# An antibody Fv against glutaredoxin

The glutaredoxin surface covered by this antibody Fv combined helices and neighboring loops, with acidic and basic side chains lying among nonpolar ones. None of these binders was made or assayed, so every structure and outcome is a computed prediction.

Target sequence: MDFPPNQGLDQEEVTEQVEETIADNDVVLFMKGTELMPQCGYSRRALGLISEHREDFETVDVLESLDEYRVALNEHSGWETIPQTYVDGEFVGGSDILAELEERGELAETLNSA

Starting Fv: VH: QVQLQQSGGGSVKPGGSLKLSCSASGFSVATSILSWVRQTPEKRLEWVASMGVFDREDYPDTVKGRFTISRDTVKNIVYLQMSSLRSEDTAMYYCVREKSPELYWGQGTTVTVSS VL: DVLLTQTPLSLPVSLGEQASISCRSSQSLEEGNFDNGLEWYLQKPGQSPKLLIYKTSERFSGVPDRFSGSGSGTDFTLKISRVEAEDLGIYYCFQMIFLPLTFGGGTKLEIK

Numbering is sequential along each chain. Binder residues are labeled heavy or light, and all others belong to the target. Each mutant was built from, and compared with, the best design so far.

## 1. Light D35F

Light D35F, in CDR-L1, gave a better predicted binder and was carried forward. Neither side chain made steady target contact. Nearby, light E31 gained packing against T81 and a hydrogen bond to the I82 backbone, while light F34 left T81. The benefit may therefore have come indirectly, through a repositioned loop.

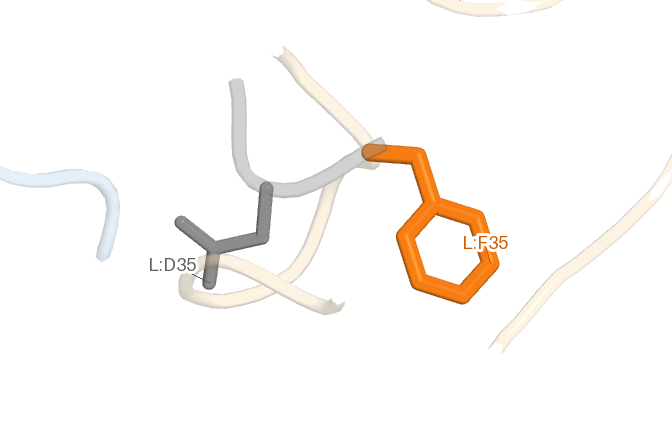
Light D35F, with the old binder overlaid on the new pose, the old side chain gray and the new orange; target residues, blue in close-ups, are too distant to appear. Throughout, dashed lines are the polar contacts of just the one model drawn; the text follows the consensus of the predictions, so the two can differ.

## 2. Heavy I33W

Predicted affinity fell sharply with heavy I33W in CDR-H1. The isoleucine had packed against R44, and the mutant could not be docked with confidence. The much larger indole ring probably did not fit beside that helix.

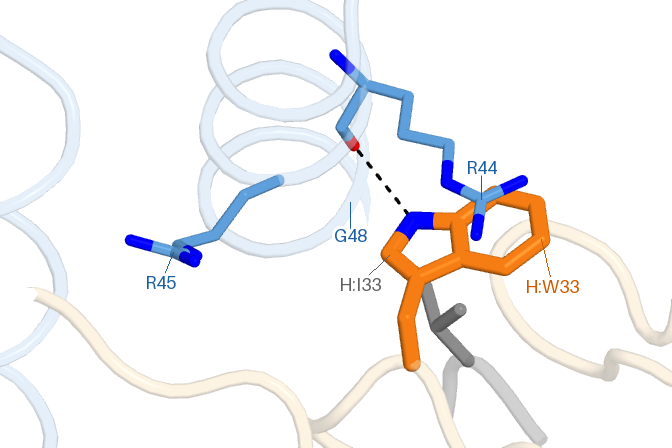
Heavy I33W with target R44, R45 and G48.

## 3. Heavy S50A, light G32P and light F34V

Together, heavy S50A, light G32P and light F34V were computed to be strongly unfavorable. Heavy S50 had grazed R44, light G32 had brushed R70, E80 and T81, and light F34 had packed against W79. No reliable pose emerged. Proline's rigidity or the lost aromatic ring could have disturbed CDR-L1, but neither was isolated.

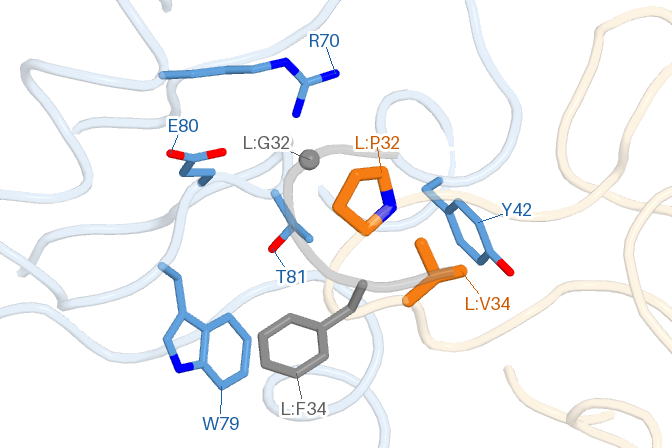
Light G32P and F34V with target R70, W79, E80 and T81.

## 4. Heavy S50D, heavy F54G and light E31G

Combining heavy S50D, heavy F54G and light E31G made a far poorer predicted binder, of uncertain pose. Heavy S50 had lain near R44, and heavy F54 against E35. Light E31 had formed salt bridges with K32 and R70 and engaged T81 and I82. Glycine cannot supply such side-chain contacts, although no single mutation could be blamed.

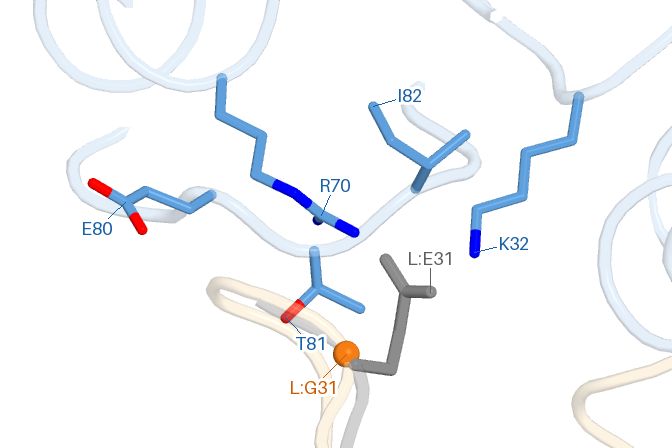
Light E31G, overlaid on the earlier pose, with target K32, R70, T81 and I82.

## 5. Heavy F54Y, light E31N and light N36Y

With heavy F54Y, light E31N and light N36Y, predicted binding was greatly reduced, and no dependable complex resulted. Heavy F54 had touched E35, whereas light N36 had lacked a stable contact. Neutral asparagine cannot replace the salt bridges of light E31 to K32 and R70, a plausible but unisolated cause.

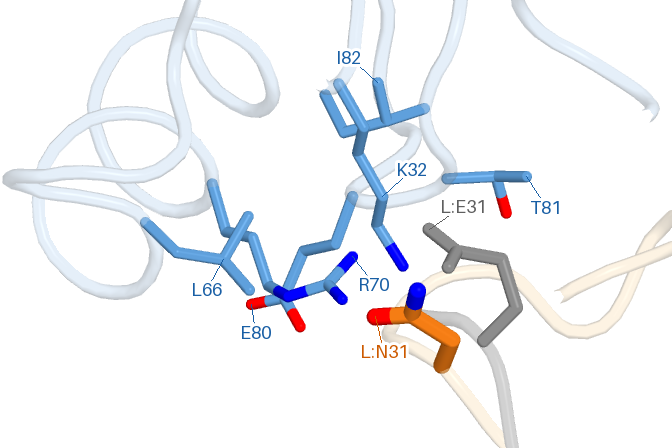
Light E31N, overlaid on the earlier pose, with target K32, R70, T81 and I82.

## 6. Light N33R

Light N33R caused a steep fall in predicted affinity. The CDR-L1 asparagine had rested against E80. Arginine might have paired with that glutamate, yet the mutant's placement was unresolved, suggesting that size or geometry mattered more than complementary charge.

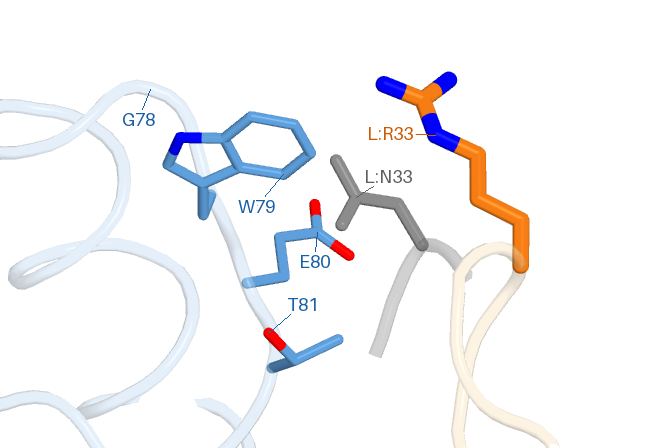
Light N33R with target W79, E80 and T81.

## 7. Light G32K

Light G32K was computed to be unfavorable. Glycine had skimmed R70, E80 and T81, but lysine found no lasting partner. Light F34 regained T81, while light E31 lost its hydrogen bond to the I82 backbone. This reversed part of the shift seen with light D35F, hinting that glycine helped set the loop's shape.

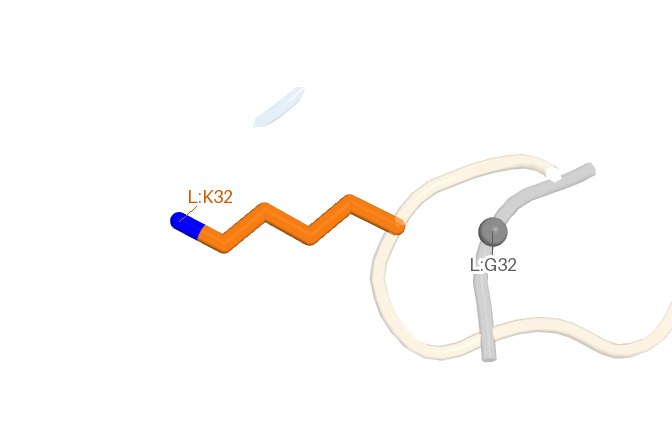
Light G32K, with the old binder overlaid on the new pose and no target residue close enough to draw.

## 8. Light L99S

A much poorer predicted binder resulted from light L99S in CDR-L3. Leucine had covered P38, Q39, C40, G41 and R44, where a loop entered a helix. The mutant lacked a trustworthy pose, probably because small, polar serine could not replace that broad nonpolar packing.

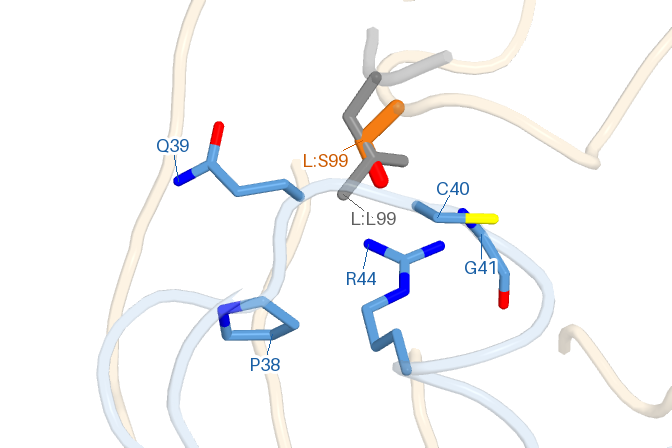
Light L99S, overlaid on the earlier pose, with target P38, Q39, C40, G41 and R44.

## 9. Heavy T31H, D58V and E98D

Heavy T31H, D58V and E98D together reduced predicted binding severely and left the docking uncertain. Heavy T31 had packed against E52, heavy D58 had held no steady contact, and heavy E98 had formed a salt bridge with R44. The shorter aspartate may have fallen short of R44, though the other mutations could also have contributed.

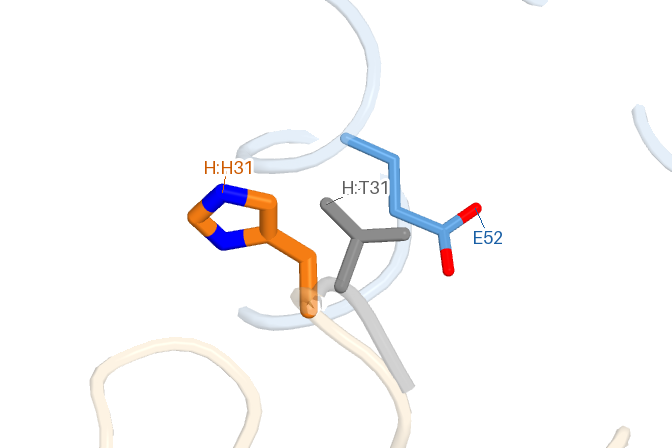
Heavy T31H, overlaid on the earlier pose, with target E52.

## 10. Heavy S100A, light G37S and light K55L

Predicted affinity dropped far under heavy S100A, light G37S and light K55L. Heavy S100 had hydrogen-bonded to R45, light G37 had grazed Y42, and light K55 had formed a salt bridge with D96. The mutant shed both a hydroxyl and a positive charge and had no convincing pose. The individual costs remained unknown.

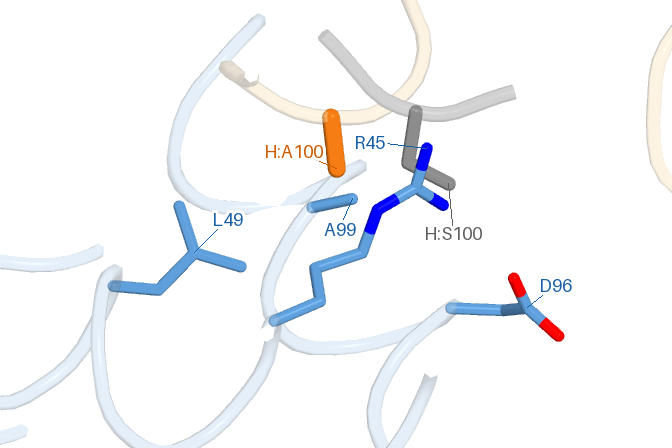
Heavy S100A with target R45, L49, D96 and A99.

## 11. Heavy K99W

Heavy K99W, in CDR-H3, was computed to be highly unfavorable. Lysine had no persistent contact in the best design so far, and the mutant could not be placed reliably. Lost contacts thus offered no explanation, though tryptophan's bulk may have distorted the loop.

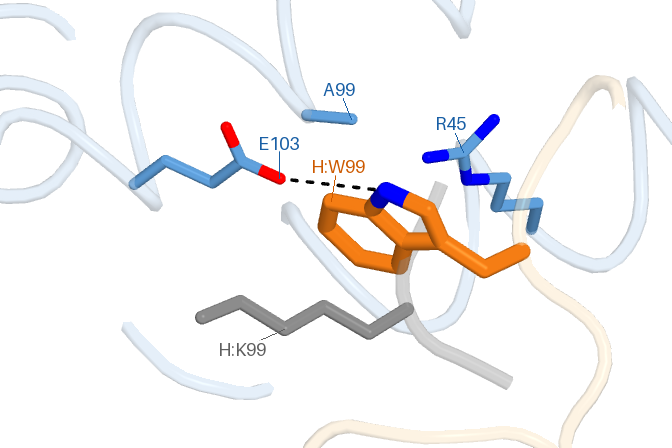
Heavy K99W with target R45, A99 and E103.

## 12. Heavy P101R

Heavy P101R, also in CDR-H3, made a far better predicted binder and was retained. Proline had made no steady contact. Arginine packed against A99 and engaged E103 through a salt bridge and a backbone hydrogen bond. Heavy S100 moved from R45 to E103, light E39 gained a hydrogen bond to Y42, and heavy V53 left S51. Reaching this acidic helix, perhaps aided by a freer backbone, probably explained the gain.

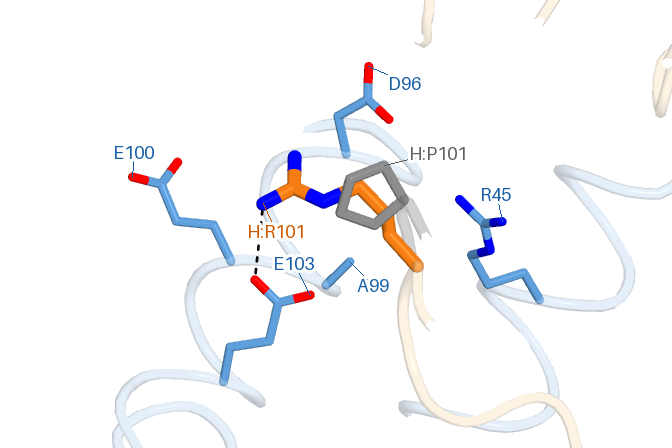
Heavy P101R with target R45, A99, E100 and E103.

## 13. Light M96Q

Predicted binding was much reduced by light M96Q in CDR-L3. Methionine had packed against G41, Y42 and R45. Glutamine kept the backbone hydrogen bond with G41 and added another with Y42, but packed only on Y42. Elsewhere, light L99 gained R44, while heavy D58 lost a salt bridge to R44, heavy R101 left A99, and light E31 lost packing on T81. A polar amide apparently could not replace methionine's nonpolar fit.

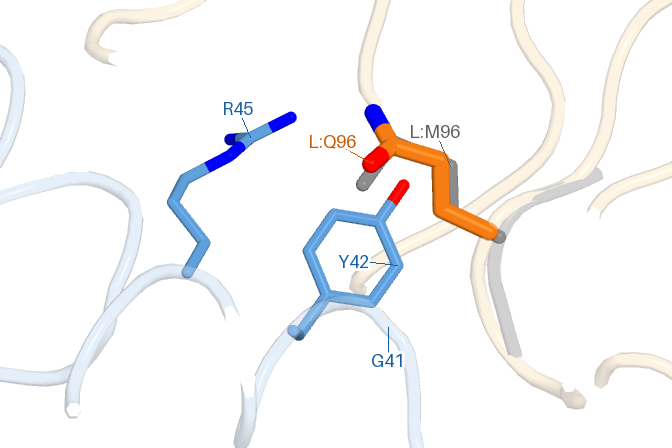
Light M96Q with target G41, Y42 and R45.

## 14. Heavy R101K, light K55R and light I97A

The mutant carrying heavy R101K, light K55R and light I97A was a far poorer predicted binder. Heavy R101 had engaged A99 and E103, light K55 had paired with D96, and light I97 had packed against Y42. Although charge was conserved, no credible pose remained. Altered salt-bridge geometry, lost packing, or both could have been responsible.

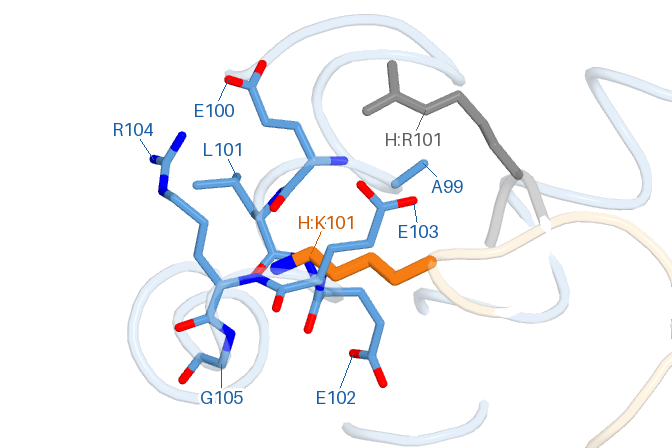
Heavy R101K, overlaid on the earlier pose, with target A99, E100 and E103.

## 15. Heavy F54Y, K99H and R101I

Predicted affinity rose with heavy F54Y, K99H and R101I, and all were kept. In CDR-H2, tyrosine retained E35 and exchanged L47 and S51 for L36. Where lysine had only brushed E102, histidine packed against L49 and E102 and hydrogen-bonded to E52. Isoleucine gave up E103 but packed against D96, A99 and E100, with a backbone hydrogen bond to R45. Light L99 gained R44, while heavy S50 lost its hydrogen bond to R44 and heavy R56 left P38.

No mutation could be credited alone, but heavy position 101 evidently did not require a positive charge. The tolerance of heavy F54Y here also pointed toward the light-chain mutations as the problem in mutant 5.

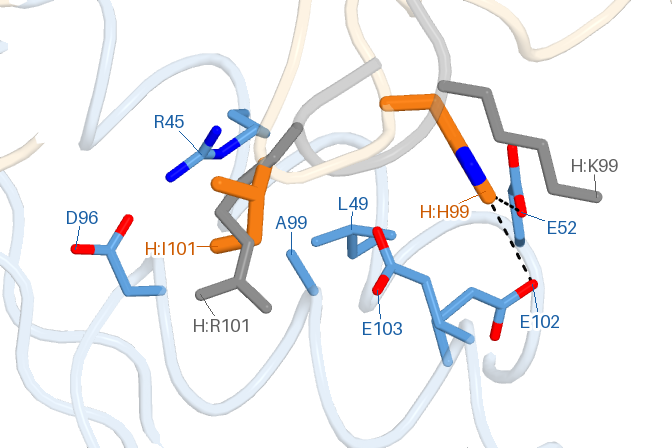
Heavy R101I and K99H with target R45, L49, E52, D96, A99 and E102.

## 16. Heavy S32D, light G37P and light Y54I

Heavy S32D, light G37P and the framework mutation light Y54I were jointly computed to be very unfavorable. Heavy S32 had lightly touched E52, light G37 had grazed Y42, and light Y54 had skimmed D96 and E100. No replacement kept steady contact. Heavy R97 also lost its salt bridge with E52, and light E31 its packing on I82. Charge repulsion near E52 or a stiffened CDR-L1 may have contributed.

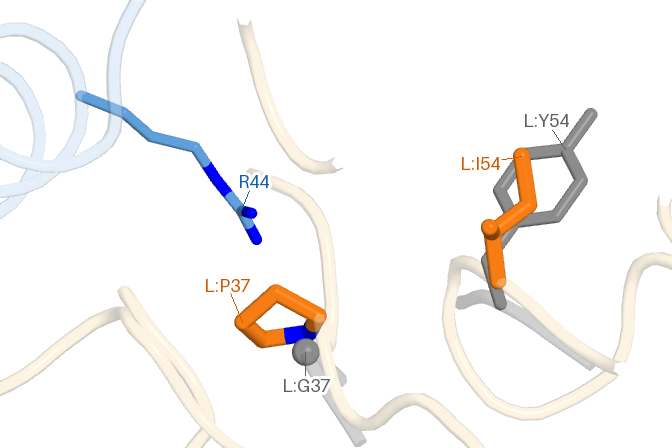
Light G37P and Y54I, with the old binder overlaid on the new pose, and target R44.

## What glutaredoxin wants from a binder

Mutant 15 was the best overall, carrying light D35F and heavy F54Y, K99H and R101I. It was a far better predicted binder than the starting Fv, with a confidently modelled interface in which light F35 packed against Y42 and T81.

Final Fv: VH: QVQLQQSGGGSVKPGGSLKLSCSASGFSVATSILSWVRQTPEKRLEWVASMGVYDREDYPDTVKGRFTISRDTVKNIVYLQMSSLRSEDTAMYYCVREHSIELYWGQGTTVTVSS VL: DVLLTQTPLSLPVSLGEQASISCRSSQSLEEGNFFNGLEWYLQKPGQSPKLLIYKTSERFSGVPDRFSGSGSGTDFTLKISRVEAEDLGIYYCFQMIFLPLTFGGGTKLEIK

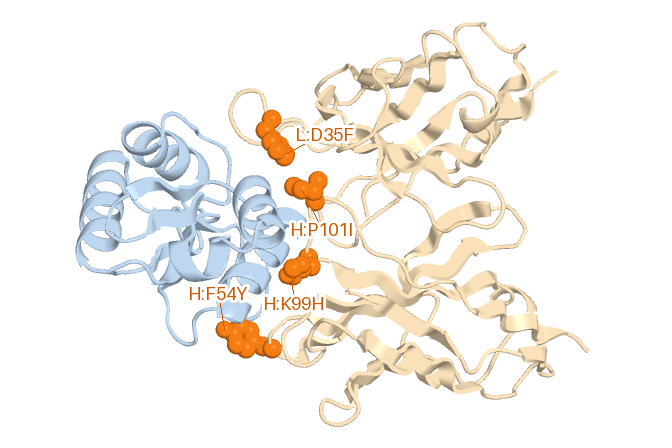
The final complex, with the target pale blue, the binder pale orange and side chains differing from the start shown as orange spheres.

The predictions favored nonpolar side chains around the helix beginning at G41: light M96 and L99 and a modestly sized heavy I33, supported by light F35 and I97. At heavy position 101, they favored arginine or, in combination, isoleucine reaching the helix around A99. Heavy H99 bridged L49, E52 and E102.

The favored designs also kept complementary charges, although these were never changed alone: light E31 facing K32 and R70, heavy E98 facing R44, heavy R97 facing E52, and light K55 facing D96.

The predictions argued against tryptophan at heavy positions 33 and 99, polar replacements at light 96 and 99, and long basic side chains at light 32 and 33.